# Nanobody substitutions against a DnaB-like helicase N-terminal domain

A helical aspartate, lying beside a patch of valine, leucine and methionine side chains, distinguished the binding site on the DnaB-like helicase N-terminal domain-containing protein of Acinetobacter baumannii. All structures and outcomes below were computational predictions, not laboratory measurements.

Target sequence: MHNIPMEQAVLTALMTVDNSFDVVSNDLDVECFFPERHKQIFQAIADLANENKPYDFVMVEQQLKQKNVIHLMGGSEYLLQMSSEAPS

Starting nanobody: EVQLVESGGGLVQPGGSLRLSCTTSTSLSNILRMGWYRQAPGKQRELVASIVADFPAKYADSMKGRFTISRDNARNTVFLEMNNLTTEDTAVYYCNAILIRGSNSDSEYWGQGTQVTVSS

Co-folded model of the target and the binder:
């Protein structure tokens, strides 16, 4: 059973809450996420975190463009939608 | 402030079972990660089980197959089912929560602990 909205909420929290990747890094890996777009977002977050870089929505968008995978989520619009639904 | 209250500890014979509860003062939807930890006398606190949202739970290797973490969102409660207990499971068990927050405010909370004693 896959819960896409729950995956979106967790990815959104990671891109919203500073230093949150270390909280989940031992609990989650790429294979926990079902759609390819979520796998790529999580991988981008992990890569940025391992480089000690920010992994907010802007930084993740830039990473996905540099890796030429932004098209897997229909462009930047998917991230923009997630950011508009993020808790403030 | 968030409060975590553990319950369900007690005295049990080897081979027995206990169910620990951790009730939170906030909705579980505000929590990024819940964890159960334990501390035996003279030992450091160690992770027992953890869960992020509805993703599959993680367990320390020594607890695998005997312990189960689960959630009841309606009651803001996380459970630890402990089966086939041995004297080596004797410890104070603590609930831990790390909240989803949009700022640099304090986000990690601990309960006061509940004692589990396994003896014949």
């Amino acid at each position: 059973m896959h819960n896409i909205p729950m995956e979106q909420a967790v990815l959104t929290a990671l891109m919203t809450v500073d230093n949150s990747f270390d909280v989940v890094s031992n609990d989650l890996d790429v294979e926990c996420f079902f759609p390819e777009r979520h796998k790529q977002i999580f991988q981008a977050i992990a890569d940025l975190a391992n480089e000690n870089k920010p992994y907010d929505f802007v930084m993740v968008e830039q990473q996905l463009k540099q890796k030429n995978v932004i098209h897997l989520m229909g462009g930047s619009e998917y991230l923009l939608q997630m950011s508009s639904e993020a808790p403030s | 402030e968030v409060q975590l209250v553990e319950s369900g500890g007690g005295l049990v014979q080897p081979g027995g079972s206990l169910r620990l509860s951790c009730t939170t003062s906030t909705s579980l939807s505000n929590i990024l990660r819940m964890g159960w930890y334990r501390q035996a006398p003279g030992k450091q606190r160690e992770l027992v089980a953890s869960i992020v949202a509805d993703f599959p739970a993680k367990y320390a290797d020594s607890m695998k197959g005997r312990f189960t973490i689960s959630r009841d969102n309606a009651r803001n409660t996380v459970f630890l089912e402990m089966n086939n207990l041995t004297t080596e499971d004797t410890a104070v068990y603590y609930c831990n929560a790390i909240l989803i927050r949009g700022s640099n405010s304090d986000s990690e909370y601990w309960g006061q602990g509940t004692q589990v004693t396994v003896s014949s």

Residues were numbered sequentially along each chain, not by an antibody scheme. Each candidate was built from and compared with the parent sequence, the best design up to that point.

## L32R + F55L

Leu32 in the nanobody's CDR1 lay against target Val23 and Val24, while Phe55 in CDR2 nestled among target Met6, Glu7, Val10, Leu28, Cys32 and Phe33. Replacing both was predicted to impair binding severely. No reliable complex emerged, possibly because arginine brought charge to a nonpolar patch or leucine underfilled the aromatic ring's site.

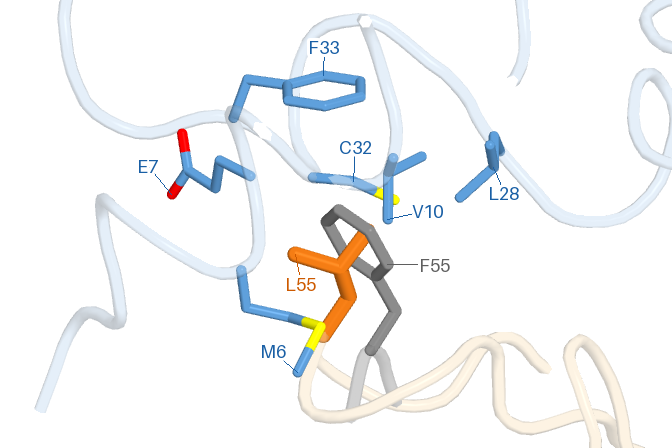
F55L is shown with the old side chain in gray, the new one in orange, and target residues including Met6, Val10, Leu28 and Phe33 in blue. Here and below, any dashes link polar atoms that lie close in one sampled model; only those that persist from model to model count as bonds in the text.

## R33T + R101V

Nanobody Arg33 in CDR1 touched target Val23 and formed a salt bridge with Asp27, whereas Arg101 in CDR3 only grazed target Val17. Predicted affinity decreased sharply. The binding mode was uncertain, but a short, neutral threonine could not have preserved the salt bridge.

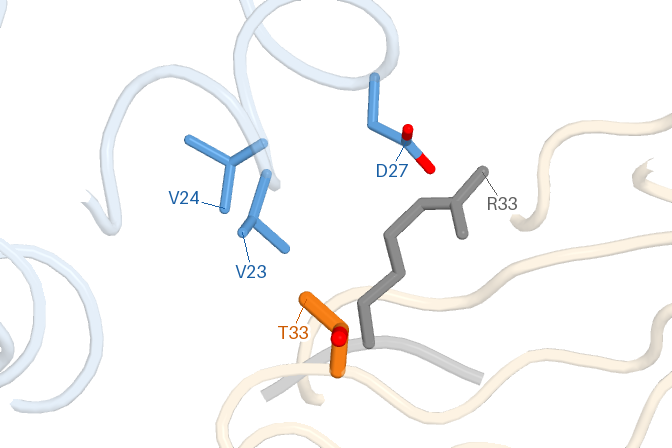
R33T is shown with target Val23, Val24 and Asp27.

## R33Y + D54W

Aromatic residues replaced the nanobody's salt-bridging Arg33 and its CDR2 Asp54, which rested on target Met6. This candidate was a far poorer predicted binder. It could not be placed with confidence, and either the lost positive charge or the added bulk may have been responsible.

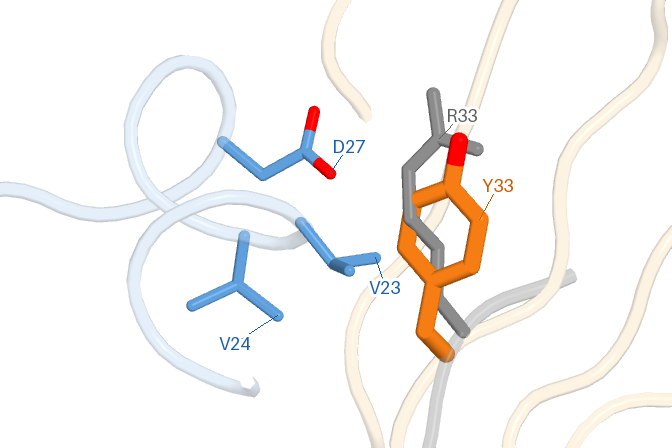
R33Y is shown beside target Val23, Val24 and Asp27.

## R33K + R101T

Nanobody Arg33, the partner of target Asp27, became lysine, and Arg101, at the edge of target Val17, became threonine. The pair was predicted to improve binding and entered the parent sequence. Lys33 kept the salt bridge and the Val23 contact, lay along Asp27, and added a hydrogen bond to the target's Val23 backbone. Thr101 remained peripheral. Lysine's compact charged tip may have fitted better, although its contribution was not isolated.

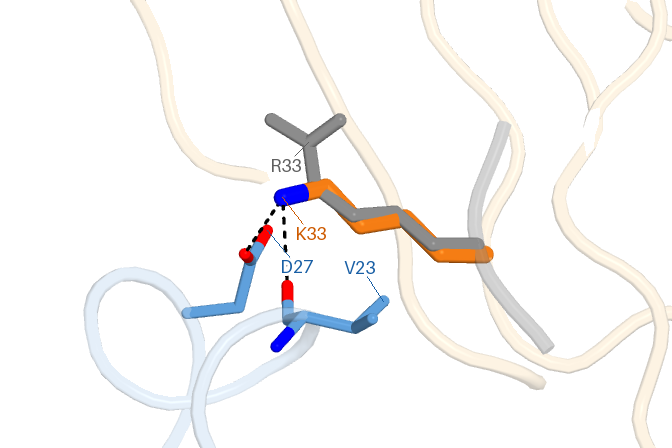
R33K is shown with target Val23 and Asp27.

## L32K + S50N

Nanobody Leu32 covered target Val23 and Val24, and Ser50 in CDR2 hydrogen-bonded to target Asp27. The candidate underperformed badly in silico. No dependable pose was obtained; a charge against the valines or a larger group beside the aspartate could each have been disruptive.

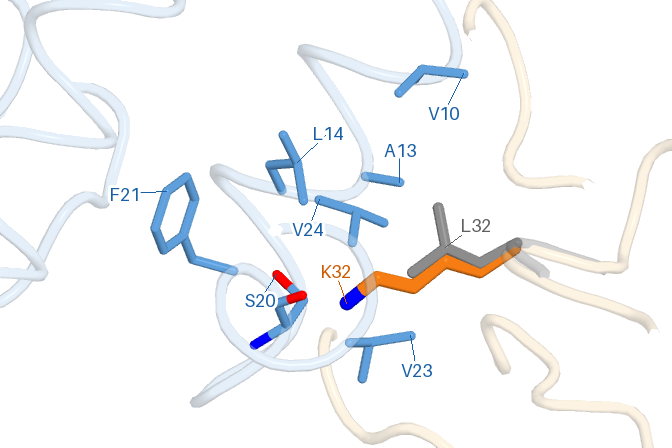
L32K, overlaid on the earlier design's pose, is shown near target Ser20, Val23 and Val24.

## L32I + V52F

Nanobody Leu32 shared target Val24 with CDR2 Val52, which also met target Val10, Asp27 and Leu28. Together, the substitutions were predicted to be very harmful. The complex was left undefined even though both positions stayed hydrophobic, suggesting little room for altered branching or a large ring.

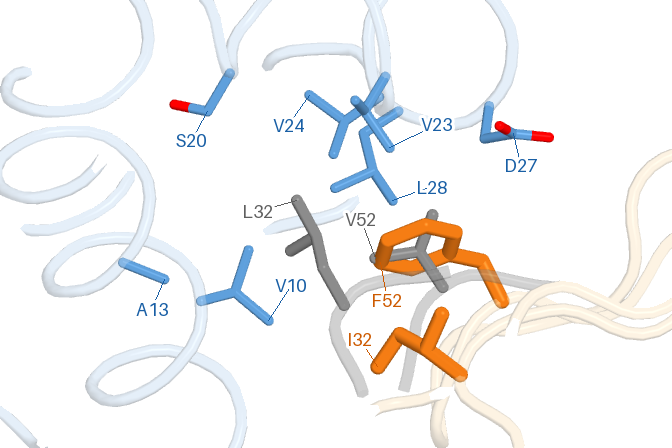
V52F and L32I are shown with target Val10, Val23, Val24, Asp27 and Leu28.

## L32Y + S50M

Larger side chains replaced nanobody Leu32, on the target's valine pair, and Ser50, at target Asp27. A steep decrease in predicted affinity followed. No credible pose was found. Tyrosine may have crowded the valines, and methionine lacked serine's hydrogen-bonding hydroxyl.

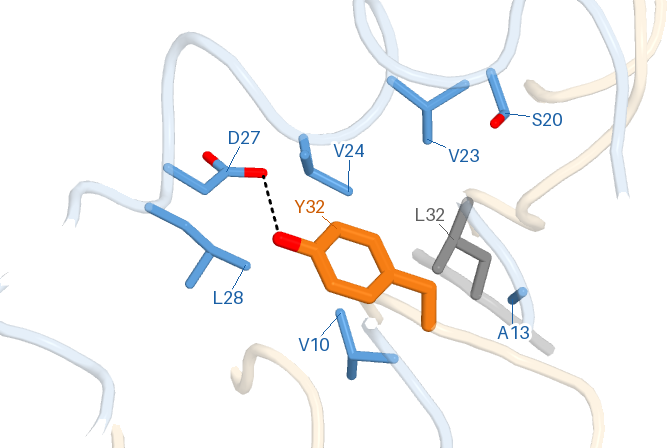
L32Y is shown among target Val23, Val24 and neighboring residues.

## K33M + K58Y

Nanobody Lys33 paired with target Asp27 and bonded to the Val23 backbone, while Lys58 in CDR2 leaned against the same aspartate. Exchanging both was predicted to impair binding greatly. The interface could not be resolved, plausibly because the acidic residue had lost its positive neighbors.

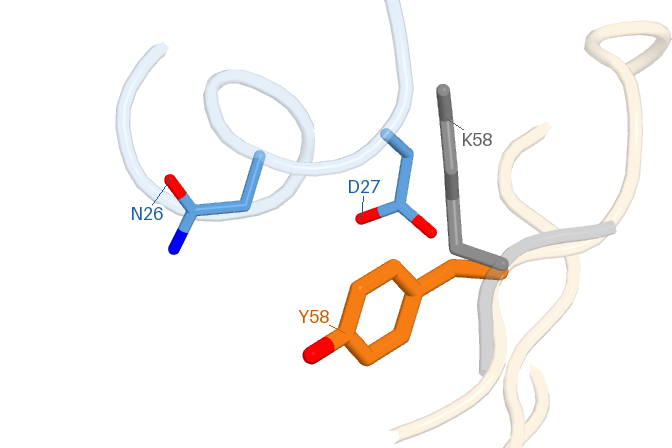
K58Y, overlaid on the earlier design's pose, is shown with target Asp27 and its neighbor Asn26.

## S50H + K58S

Both nanobody positions addressed target Asp27, Ser50 by hydrogen bonding and Lys58 by packing. The result was a much poorer predicted binder. His50 hardly reached Asp27, Ser58 formed a hydrogen bond to it, and nanobody Val52 lost contact with target Val10. The relocated bond apparently did not compensate for the original serine and lysine.

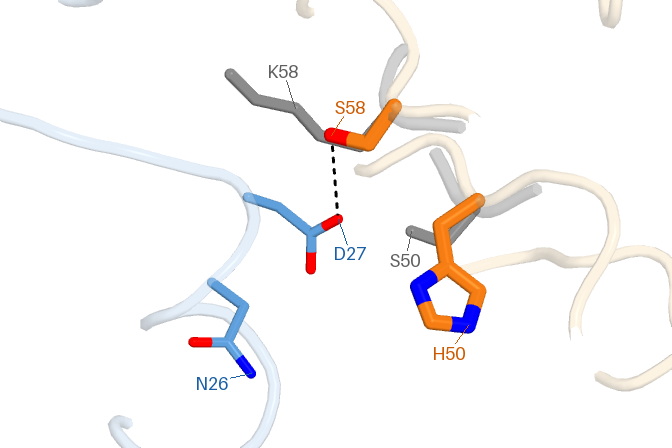
K58S and S50H are shown with target Asn26 and Asp27.

## F55Y + G102E

Nanobody Phe55 occupied the largely nonpolar site around target Met6, Leu28 and Phe33, while CDR3 Gly102 had no stable contact. Predicted affinity fell markedly. No trustworthy complex was produced. The site may have disfavored a hydroxyl, or losing glycine may have strained the loop.

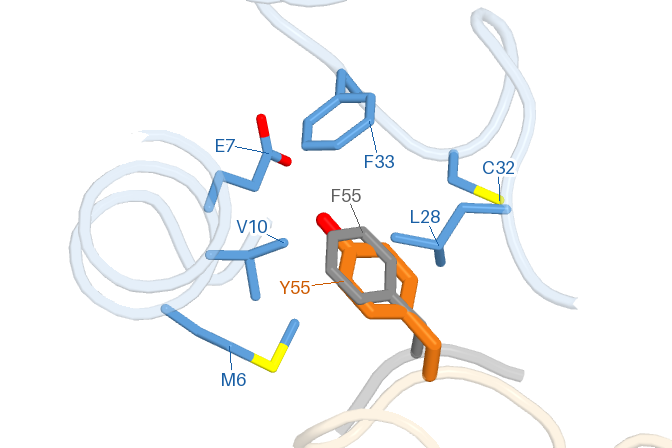
F55Y is shown with target Met6, Glu7, Val10, Leu28, Cys32 and Phe33.

## D54E + D106L

Nanobody Asp54 touched target Met6, and Asp106 in CDR3 made no lasting contact. This candidate outperformed the parent sequence in silico and replaced it. Glu54 retained Met6 and hydrogen-bonded to target Asn3, while Leu106 settled on target Val17 and Ser20. Elsewhere, nanobody Ile100 gained target Val17 and Ser103 gained target Ser88, although Val52 lost target Val10. The longer acid and the added nonpolar surface could each have helped.

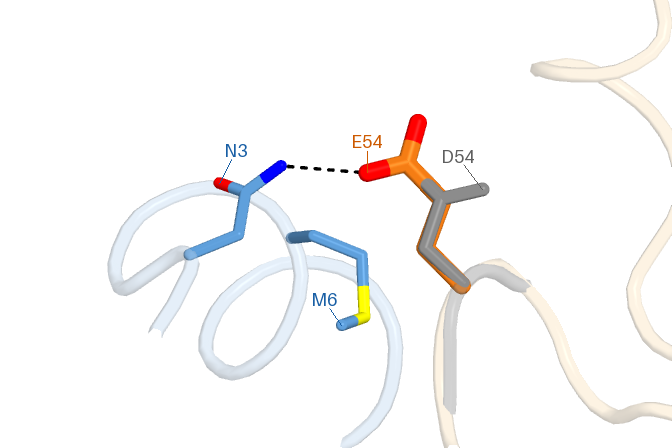
D54E is shown with target Asn3 and Met6.

## S103L + N104K

In CDR3 of the parent sequence, Ser103 touched target Ser88, and Asn104 hydrogen-bonded to the side chain and backbone of target Asp18. The substitutions were predicted to be harmless but brought no gain, so they were not retained. Leu103 had no persistent contact and Lys104 rested on target Thr16, suggesting that the original contacts were replaceable.

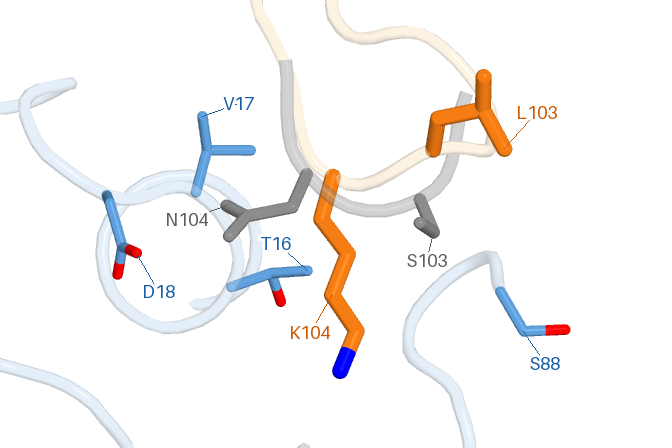
N104K and S103L are shown with target Thr16, Val17, Asp18 and Ser88.

## N104P + L106D

Proline replaced nanobody Asn104, the partner of target Asp18, while Leu106, on target Val17 and Ser20, reverted to aspartate. Predicted affinity was essentially unchanged, and the parent sequence stayed. Pro104 contacted target Val17 and Asp106 disengaged. Nanobody Ile100 exchanged target Val17 for Ala9, and Ser103 left target Ser88. Either Leu106 contributed little or proline made up for its loss.

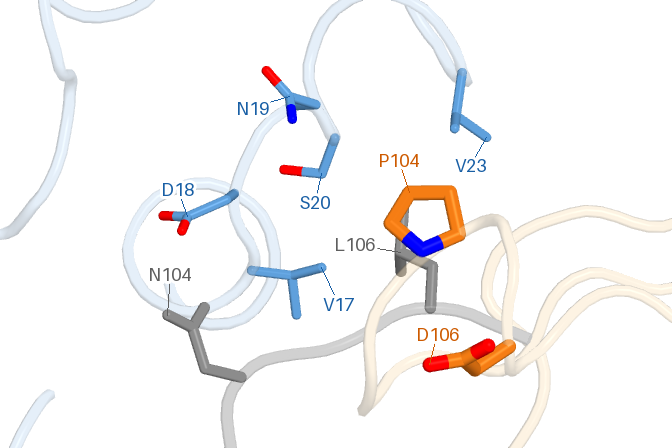
N104P and L106D are shown near target Val17, Asp18 and Ser20, with the old binder overlaid on the new pose.

## L32H + K58H

Histidines replaced nanobody Leu32, on target Val23 and Val24, and Lys58, on target Asp27. The candidate underperformed in silico. Both histidines kept those contacts, and His58 added a hydrogen bond to the backbone of target Asn26, but nanobody Leu106 lost target Ser20. Greater polarity against the valines or less charge near Asp27 may have outweighed the new bond.

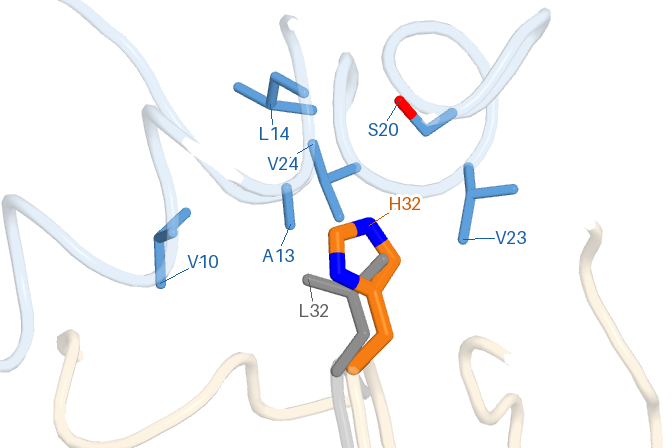
L32H is shown with target Val23, Val24 and surrounding residues.

## S50I + E54N

Nanobody Ser50 and Glu54 hydrogen-bonded to target Asp27 and Asn3, respectively, and Glu54 also touched Met6. Their replacement was predicted to be highly harmful. Ile50 and Asn54 merely packed against Asp27 and Met6, and nanobody Lys33 kept its salt bridge but no longer lay along Asp27. The missing hydrogen bonds probably contributed.

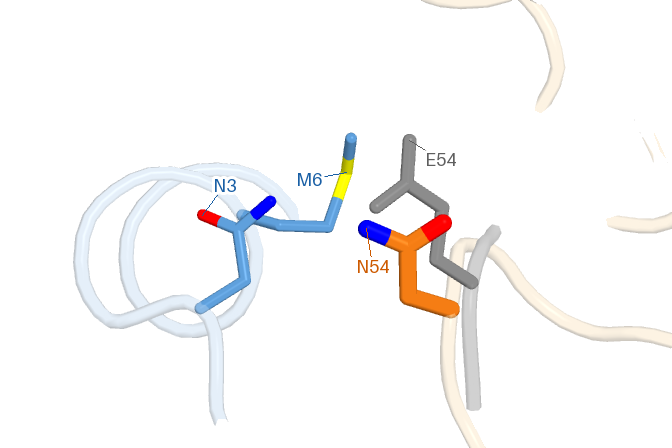
E54N is shown with target Asn3 and Met6.

## S50T + S103T

Threonines replaced nanobody Ser50, bonded to target Asp27, and Ser103, touching target Ser88. The candidate was an equivalent predicted binder and was not adopted. Both interactions survived, consistent with a small hydroxyl-bearing side chain sufficing at position 50.

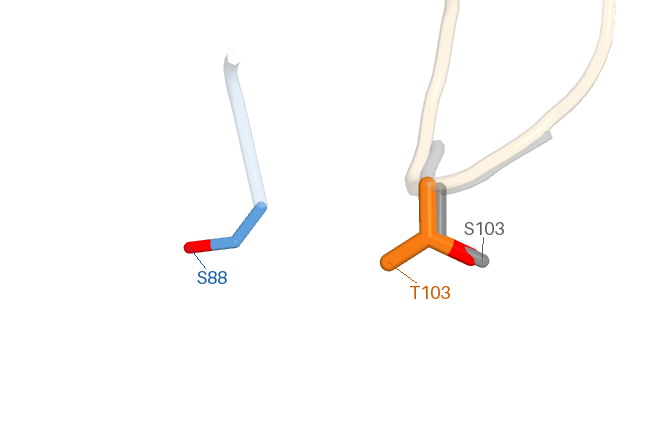
S103T is shown with target Ser88.

## Final design and target preferences

The best design carried R33K + D54E + R101T + D106L. It was a far better predicted binder than the starting nanobody, with a confidently modelled interface.

Final nanobody: EVQLVESGGGLVQPGGSLRLSCTTSTSLSNILKMGWYRQAPGKQRELVASIVAEFPAKYADSMKGRFTISRDNARNTVFLEMNNLTTEDTAVYYCNAILITGSNSLSEYWGQGTQVTVSS

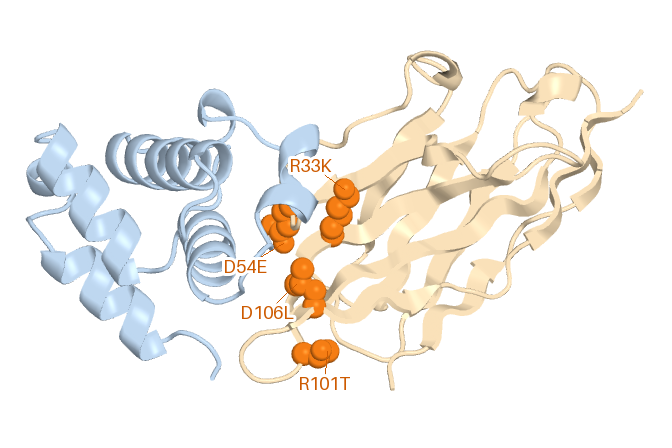
The final complex is shown with the target in pale blue, the nanobody in pale orange, and side chains that differ from the start as orange spheres.

Because substitutions came in pairs, preferences at single positions remained inferences. Around target Asp27, the predictions favored lysine at nanobody position 33, serine or threonine at 50, and the original Lys58. On the nonpolar surface, they favored nanobody Leu32 against the valine pair, a compact Val52 beside Leu28, and Phe55 among Met6, Val10 and Phe33. Nanobody Ala53, Ile98 and Ile100 added packing but were never varied.

At the rim, the predictions favored Glu54 reaching target Asn3, while nanobody positions 103, 104 and 106 appeared tolerant. They argued against removing positive charge or the small hydroxyl near target Asp27, and against adding polarity or bulk, or changing shape, at nanobody positions 32, 52 and 55.